Engineer: The target is co-chaperonin GroES from an unclassified Nitrospirota, possibly just one domain of it: MKIRPLNDWVLIKPEPSENRSSGGILIPDSAKEKPTRGIVVAAGRGCYEEERDKKGNLTGEKKFIKIEVKPDDKILFRRFGVDEVKVKGEEFVMVRERDILGTL

The starting antibody Fv, with heavy (HC) and light (LC) chains each numbered sequentially, is: VH: QVQLVESGGGSVQPGRSLRLSCEASGFTFSDYSMHWVRQPPGKGLEWVSSIIALINHAAYADSVKGRFTISRDNARNSLYLQMNSLRLEDTAFYYCAKGDDPKRPLTGGFGYWGQGTLVTVSS VL: QSVLTQPPSASGTPGQRVTISCSGSSSNIGSYSVYWYQQLPGTAPKLLIYRNSNRPSGVPDRFSGSRSGTSASLAISGLRSEDEADYYCAAADDDSIGARVFGTGTKVTVL

Structure prediction before any mutation:
């Protein structure tokens, strides 16, 4: 089953480098705002942002901001508070582009 | 020098199983996605399955979903294809292929190919 | 599963230019790079063109590829008898994560 992210959502397959305790409890370092690595498997097209004039006032006009990541991109992302998605036992993560810290 | 050597082909009746192996050498096996591609005798190429480097993901052609399972053993530089519930239309040469680019695990091409192993399914 | 459409055959005399089309859709060629494979008679395929237009080491510059919209093309200039082979295009496909699709194949004959 294919998931098509909307707006600036990005579907990521994390690298299997995260550790869990023997009891299944997350290790505290993984629960903090520690970055994690993965591969982009699908990305939305982008989202609209309201434009500002030269004085910084909102104009009411909207500009489409295209998403910059694409499938195959190896990325570093912030995992705190991310949405986990499971499909037939396969784990994915859904994040906003703003939670992607960089490409590798 | 990159080498890929397939084995495990043979003749079987419909409904039976076979396991194909591919032994790889000459590159860092774990860095690359690996693939199975088949070709019925005298016909064109058909992608069968891929196992993606660095992440826990495998993809399958619709014609083999639920019947075939791709796997890899990075410690042994080996790629496998478990083929269950074989059908007449699975008759083909099966090629092992190495991804062409470790930076394109999901969308890259097939950089090197083995010579293939023949699977014949007949009653 | 999708398939990319190629003409079943193409031919030319030595020295001529032969082109092979590859037609897909927005779910494959329209979104992803195109790869070309050469399969000489009785042998395994080999990579001929990667990422639309690039040649691996050892592939002569008389082979060239291009991609536009949802279609791709392979050109063989200065056709030689050793170019007689089957040629396949391929790309990733949106059918599933990591999916690939091949073209139907084109047999090139040197007259």
């Amino acid at each position: 089953m294919k998931i098509r992210p909307l707006n600036d959502w990005v579907l990521i397959k994390p690298e299997p480098s995260e550790n869990r305790s023997s009891g299944g409890i997350l290790i505290p370092d993984s629960a903090k705002e520690k970055p994690t690595r993965g591969i982009v498997v699908a990305a939305g097209r982008g989202c609209y942002e309201e434009e500002r004039d030269k004085k910084g006032n909102l104009t009411g006009e909207k500009k489409f901001i295209k998403i910059e990541v694409k499938p195959d991109d190896k990325i570093l992302f912030r995992r705190f508070g991310v949405d986990e998605v499971k499909v037939k036992g396969e784990e994915f993560v859904m994040v906003r582009e703003r939670d992607i810290l960089g490409t590798l | 020098q990159v080498q890929l050597v397939e084995s495990g082909g043979g003749s079987v009746q419909p409904g039976r199983s076979l396991r194909l192996s591919c032994e790889a050498s000459g590159f860092t096996f774990s860095d690359y996605s690996m693939h199975w591609v088949r070709q019925p005798p005298g016909k064109g190429l058909e992608w069968v399955s891929s196992i993606i480097a660095l992440i826990n993901h495998a993809a399958y052609a619709d014609s083999v979903k639920g019947r075939f399972t791709i796997s890899r053993d990075n410690a042994r530089n080996s790629l496998y294809l478990q083929m269950n519930s074989l059908r007449l239309e699975d008759t083909a040469f099966y090629y092992c292929a190495k991804g062409d680019d470790p930076k394109r695990p999901l969308t890259g091409g097939f950089g090197y190919w083995g010579q293939g192993t023949l699977v014949t399914v007949s009653s | 599963q999708s398939v990319l459409t190629q003409p079943p055959s193409a031919s030319g005399t030595p020295g001529q230019r032969v082109t092979i089309s590859c037609s897909g859709s927005s779910s494959n060629i329209g979104s992803y790079s195109v790869y070309w494979y050469q399969q000489l008679p009785g042998t395994a395929p080999k990579l001929l063109i990667y990422r639309n237009s690039n040649r691996p080491s050892g592939v002569p510059d008389r082979f060239s590829g291009s991609r536009s919209g949802t279609s791709a093309s392979l050109a063989i200039s200065g056709l030689r008898s050793e170019d007689e082979a089957d040629y396949y295009c391929a790309a990733a496909d949106d059918d599933s994560i990591g999916a690939r699709v091949f073209g139907t194949g084109t047999k090139v004959t040197v007259l």

Analyst: All structures and binding effects here are computed, and only experiments could confirm them.

Engineer: What does HC H57F+P105M do? His57 in CDR-H2 hydrogen-bonds to target Glu90, and Pro105 in CDR-H3 rests against target Ile39 and Asp72.

Analyst: It ranks far lower, with no reliable pose. Losing the hydrogen bond or proline's rigidity could be responsible, but the pair doesn't separate them.

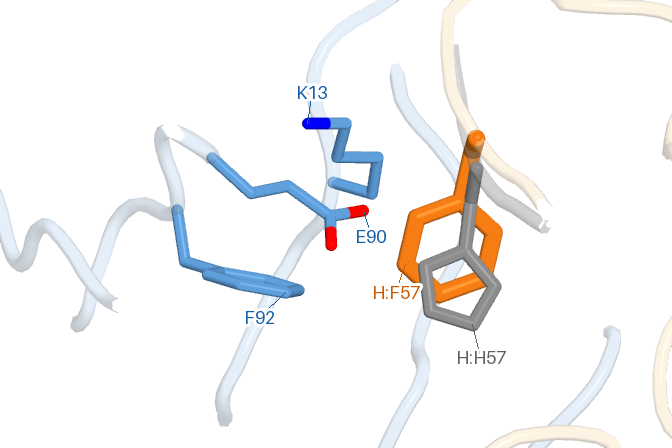
HC H57F, overlaid on the earlier pose near Lys13, Glu90 and Phe92, with the old side chain gray, the new orange and target residues blue. Each close-up shows one of several predicted models, with close polar atoms joined by dashes; the text follows the consensus of the predictions, so the two can differ.

Engineer: And LC I97M? Ile97 in CDR-L3 touches target Val41 and Phe92.

Analyst: It is predicted to be neutral, so the starting design remains the current lead. Methionine keeps that hydrophobic contact and reaches target Lys13, while HC Asn56 loses its backbone hydrogen bond to that lysine.

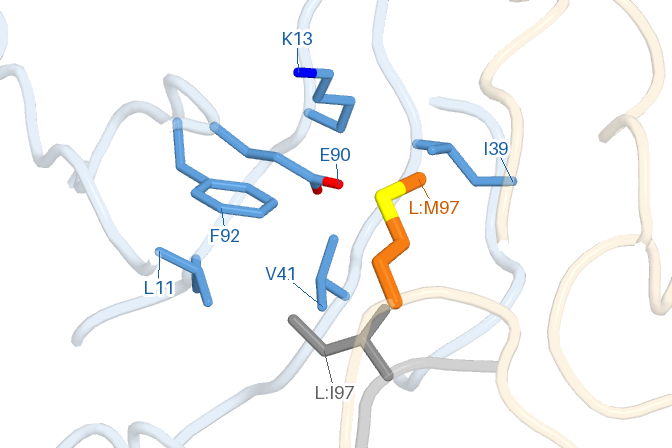
LC I97M with target Lys13, Val41 and Phe92.

Engineer: What about HC I55L + LC I97W? Besides Ile97, this replaces CDR-H2's Ile55, which lies against target Lys13, Glu15 and Ile39.

Analyst: Computed binding goes down, and the pose is uncertain. Either change in shape might disturb the packing.

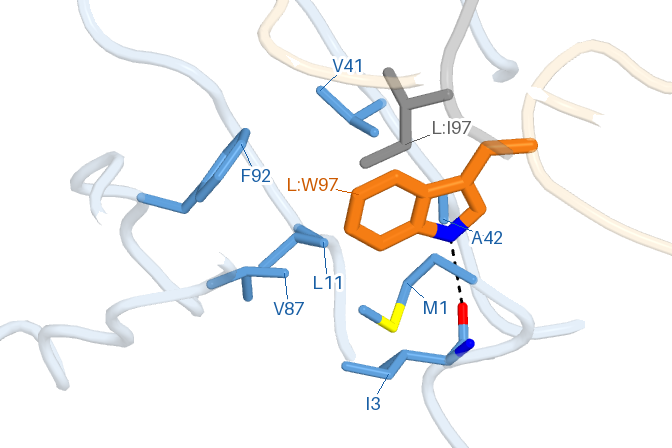
LC I97W with target Leu11, Val41 and Phe92.

Engineer: Suppose HC H57Y + LC I97F puts larger rings at the contacts with target Glu90, Val41 and Phe92?

Analyst: The calculation disfavors the pair. Without a dependable pose, I can't say which replacement matters or why.

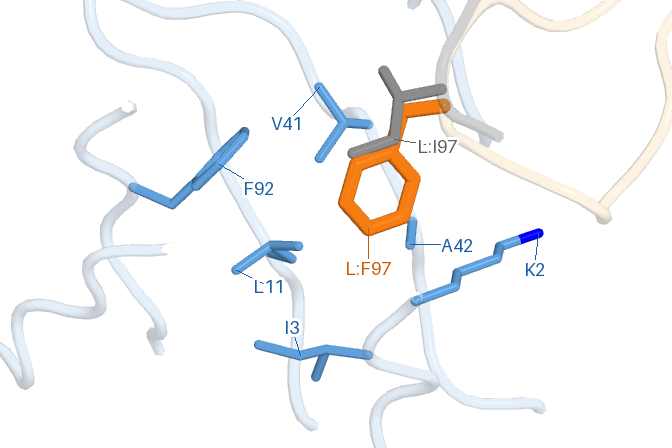
LC I97F with target Leu11, Val41 and Phe92.

Engineer: How does HC P105V fare alone, where proline meets target Ile39 and Asp72?

Analyst: It ranks lower and has no convincing placement. Valine is similar in size, so proline's hold on the backbone may be what counts.

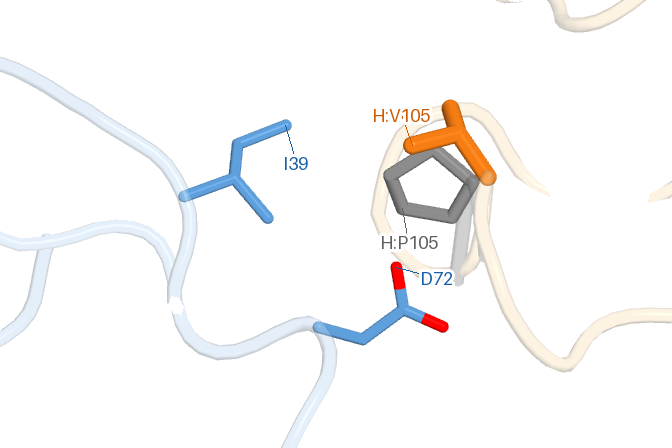
HC P105V with target Ile39 and Asp72.

Engineer: This round is HC H57Y + LC D94L. His57 bonds to target Glu90, and Asp94 in CDR-L3 makes a salt bridge and backbone hydrogen bond with target Lys2.

Analyst: The combination is predicted to be deleterious, with the pose unresolved. Leucine cannot form a salt bridge, though that change isn't isolated.

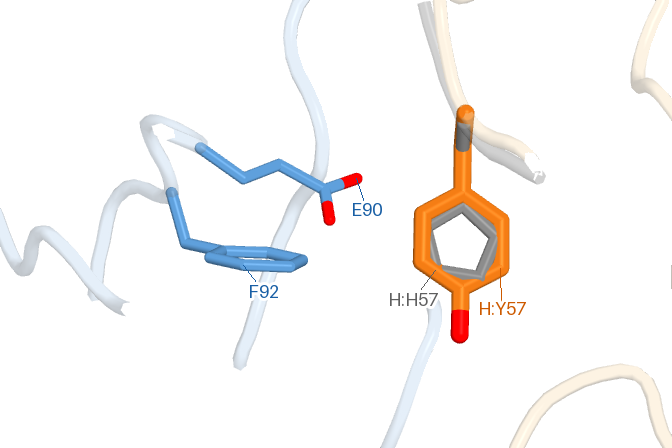
HC H57Y, overlaid on the earlier pose near target Glu90 and Phe92.

Engineer: What happens with HC R104S? This CDR-H3 arginine leans on target Asp72.

Analyst: Computed binding is about unchanged, and the current lead stays. Serine only grazes Asp72, and some CDR-H2 contacts shift, suggesting the arginine contributes little.

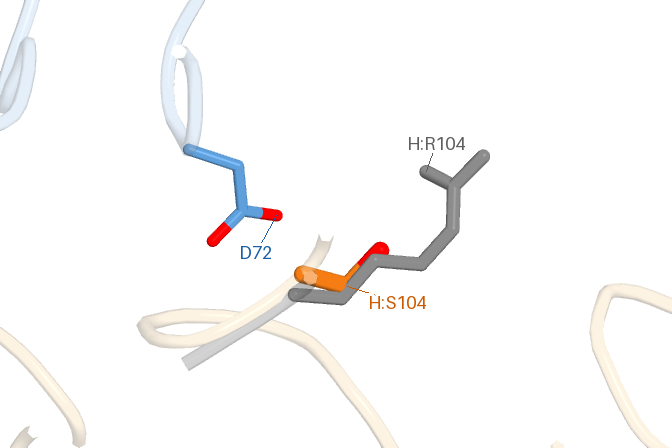
HC R104S beside target Asp72.

Engineer: And HC P105R, at the proline next to target Ile39 and Asp72?

Analyst: It ranks far lower, with no trustworthy pose. Despite the nearby acid, a long, flexible cation seems a poor substitute for the compact ring.

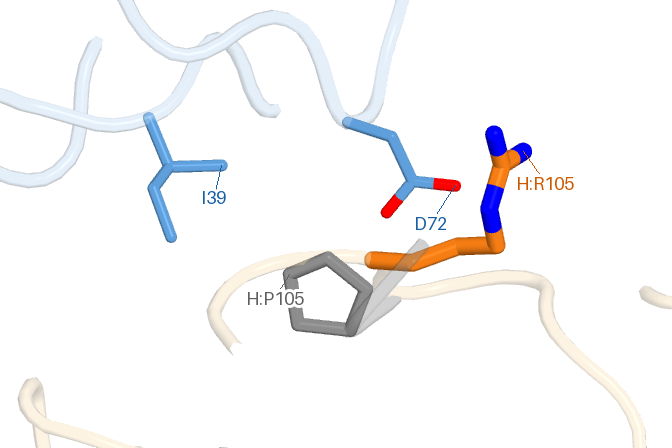
HC P105R, overlaid on the earlier pose near target Ile39 and Asp72.

Engineer: What of HC L54F? Leu54 in CDR-H2 touches target Lys74.

Analyst: The modelled interface improves greatly, making this the current lead. Phenylalanine packs against target Arg37, Gly38, Ile39, Lys74, Ile75 and Leu104, with a backbone hydrogen bond to Arg37. HC Ile55 also gains Arg37 and Gly38. The broad ring probably covers nonpolar surface that leucine left open, outweighing the lost bonds from HC Asn56 and His57 to target Lys13 and Glu90.

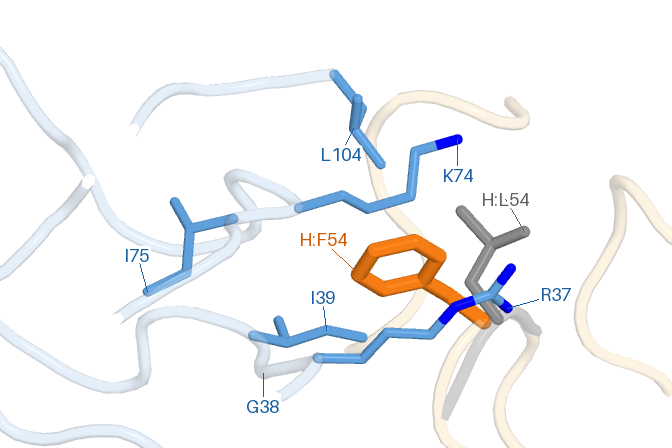
HC L54F, with the old binder overlaid on the new pose, among target Arg37, Gly38, Ile39, Lys74, Ile75 and Leu104.

Engineer: On that background, what does HC R104Y + LC I97F do? Arg104 contacts target Asp72, and Ile97 now touches target Met1, Lys13, Val41 and Phe92.

Analyst: The pair is favored by the calculation and becomes the current lead. Tyr104 still meets Asp72, Phe97 lies against Lys13, Glu90 and Phe92, and HC His57 gains target Pro16. Aromatic packing may help, but neither replacement can take sole credit.

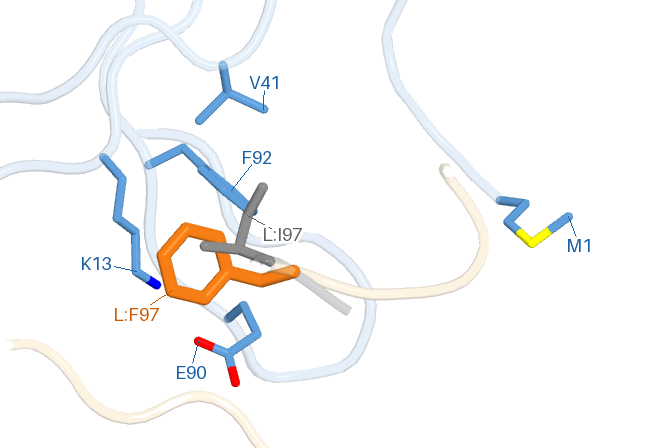
LC I97F with target Met1, Lys13, Val41, Glu90 and Phe92.

Engineer: Next is HC P105D + LC F97W. Pro105 touches target Ile39, Asp72 and Lys74, while Phe97 touches target Lys13, Glu90 and Phe92.

Analyst: Computed binding goes down sharply. Tryptophan keeps the same partners. Asp105 forms a salt bridge with Lys74 and a backbone hydrogen bond to Asp72, but brings its negative charge close to that acid. Repulsion and lost rigidity are plausible causes, though tryptophan's bulk may contribute.

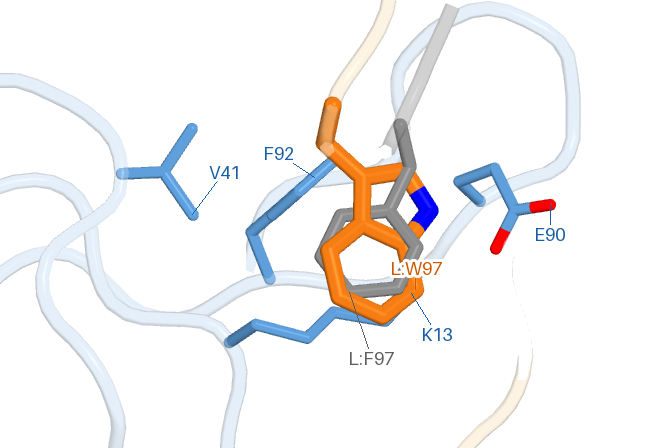
LC F97W with target Lys13, Val41, Glu90 and Phe92.

Engineer: And LC F97Y alone, adding a hydroxyl to the ring beside target Lys13, Glu90 and Phe92?

Analyst: The modelled interface deteriorates. Tyrosine touches target Val41 and Phe92 but leaves Lys13 and Glu90, and LC Asp95 loses a backbone hydrogen bond to target Lys88. The hydroxyl may sit poorly on this largely nonpolar patch.

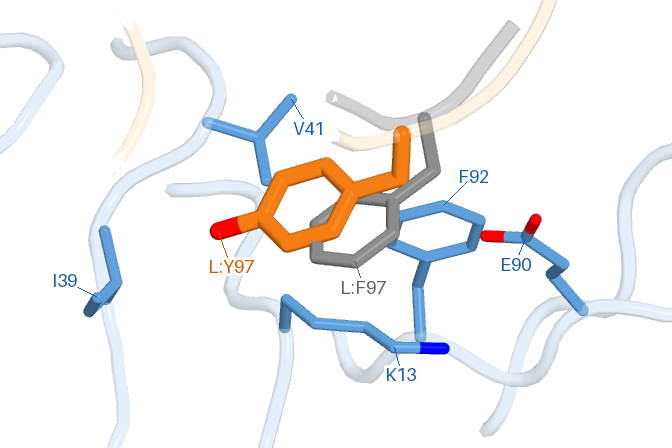
LC F97Y with target Lys13, Val41, Glu90 and Phe92.

Engineer: What about HC F54G? The ring currently spans target Arg37, Gly38, Ile39, Lys74 and Leu104.

Analyst: It ranks far lower. Glycine merely brushes target Glu15, Arg37 and Lys74, and HC Pro102 loses its backbone hydrogen bond to Lys74. That supports reading the ring as an anchor.

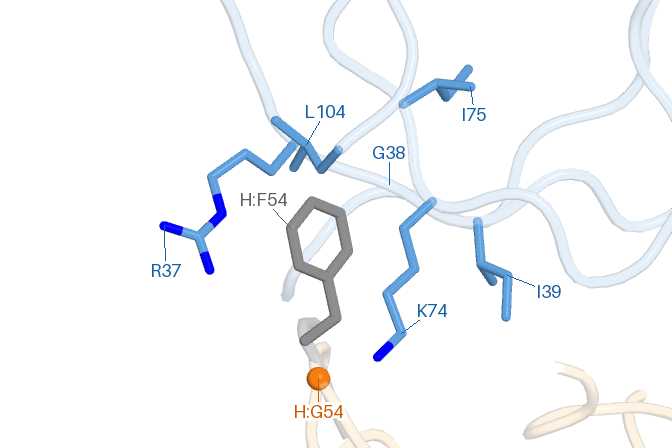
HC F54G with target Arg37, Gly38, Ile39, Lys74, Ile75 and Leu104.

Engineer: How about LC S31T+F97V? Ser31 in CDR-L1 grazes target Arg4, and Phe97 meets target Lys13, Glu90 and Phe92.

Analyst: The ranking hardly moves, so the current lead holds. Thr31 makes no lasting contact. Valine keeps phenylalanine's partners and adds a backbone hydrogen bond to Glu90, so a ring seems unnecessary here.

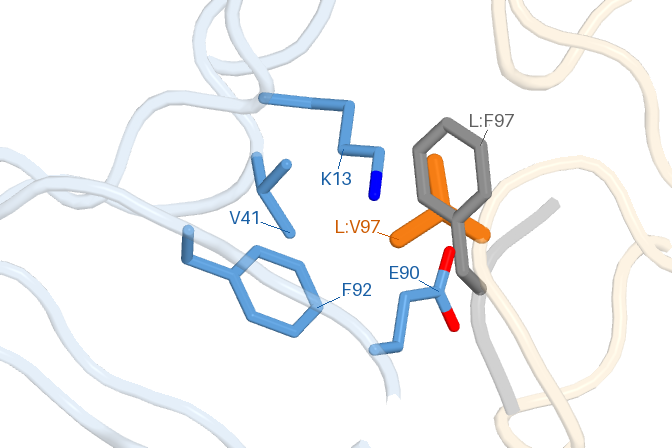
LC F97V with target Lys13, Val41, Glu90 and Phe92.

Engineer: And HC S33N+H57Y? Ser33 in CDR-H1 has no stable target contact, while His57 now touches target Lys13 and Pro16.

Analyst: This is predicted to be beneficial and becomes the current lead. Asn33 stays clear of the target, and Tyr57 touches only Lys13. LC Phe97 gains target Ile39, Val41 and a backbone hydrogen bond to Glu90, while HC Phe54 and Leu106 lose some packing. The replaced residues' own contacts don't explain the gain. H57Y and LC I97F were disfavored together on the starting design, so context seems to matter.

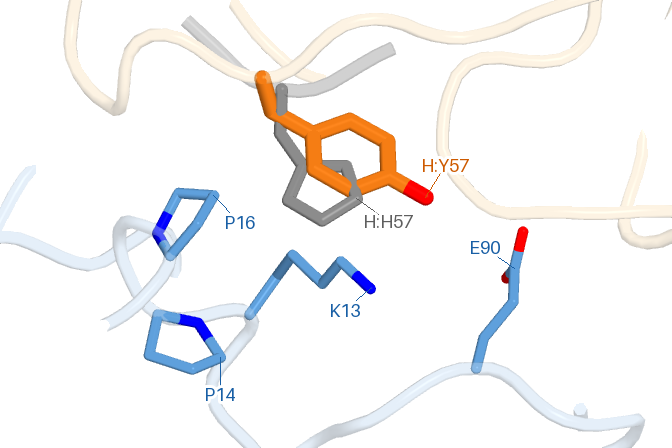
HC H57Y with target Lys13, Pro14, Pro16 and Glu90.

Engineer: Which design is best overall?

Analyst: HC S33N+L54F+H57Y+R104Y + LC I97F ranks far higher than the start, with a confidently predicted interface: VH: QVQLVESGGGSVQPGRSLRLSCEASGFTFSDYNMHWVRQPPGKGLEWVSSIIAFINYAAYADSVKGRFTISRDNARNSLYLQMNSLRLEDTAFYYCAKGDDPKYPLTGGFGYWGQGTLVTVSS VL: QSVLTQPPSASGTPGQRVTISCSGSSSNIGSYSVYWYQQLPGTAPKLLIYRNSNRPSGVPDRFSGSRSGTSASLAISGLRSEDEADYYCAAADDDSFGARVFGTGTKVTVL

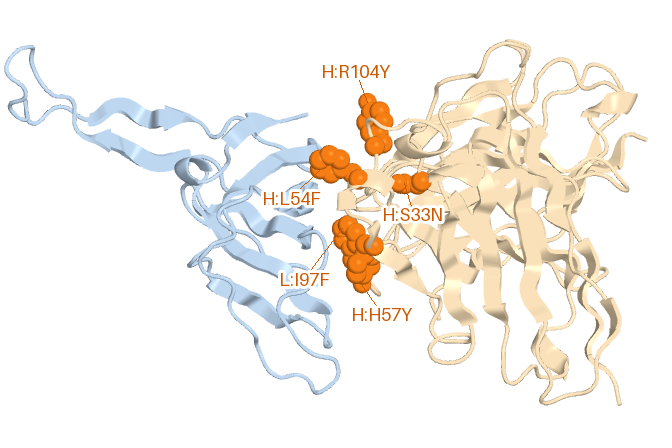
The final complex, with the target pale blue, the binder pale orange and changed side chains as orange spheres.

Engineer: What does this target want from a binder?

Analyst: Most clearly, the predictions favor a broad hydrophobic ring at HC 54, against target Arg37, Gly38, Lys74, Ile75 and Leu104, with HC Ile55 packing alongside. They favor proline at HC 105, in a loop where Pro102, Leu106 and Thr107 hydrogen-bond through backbone atoms to target Lys74 and Asp72. LC 97 suits a nonpolar side chain, such as phenylalanine, by target Lys13 and Phe92. Tyrosines at HC 57 and 104 are supported only in combinations.

The predictions argue against shrinking HC 54, replacing HC Pro105 or putting tyrosine at LC 97. Tryptophan there is also doubtful, though it appears only in pairs.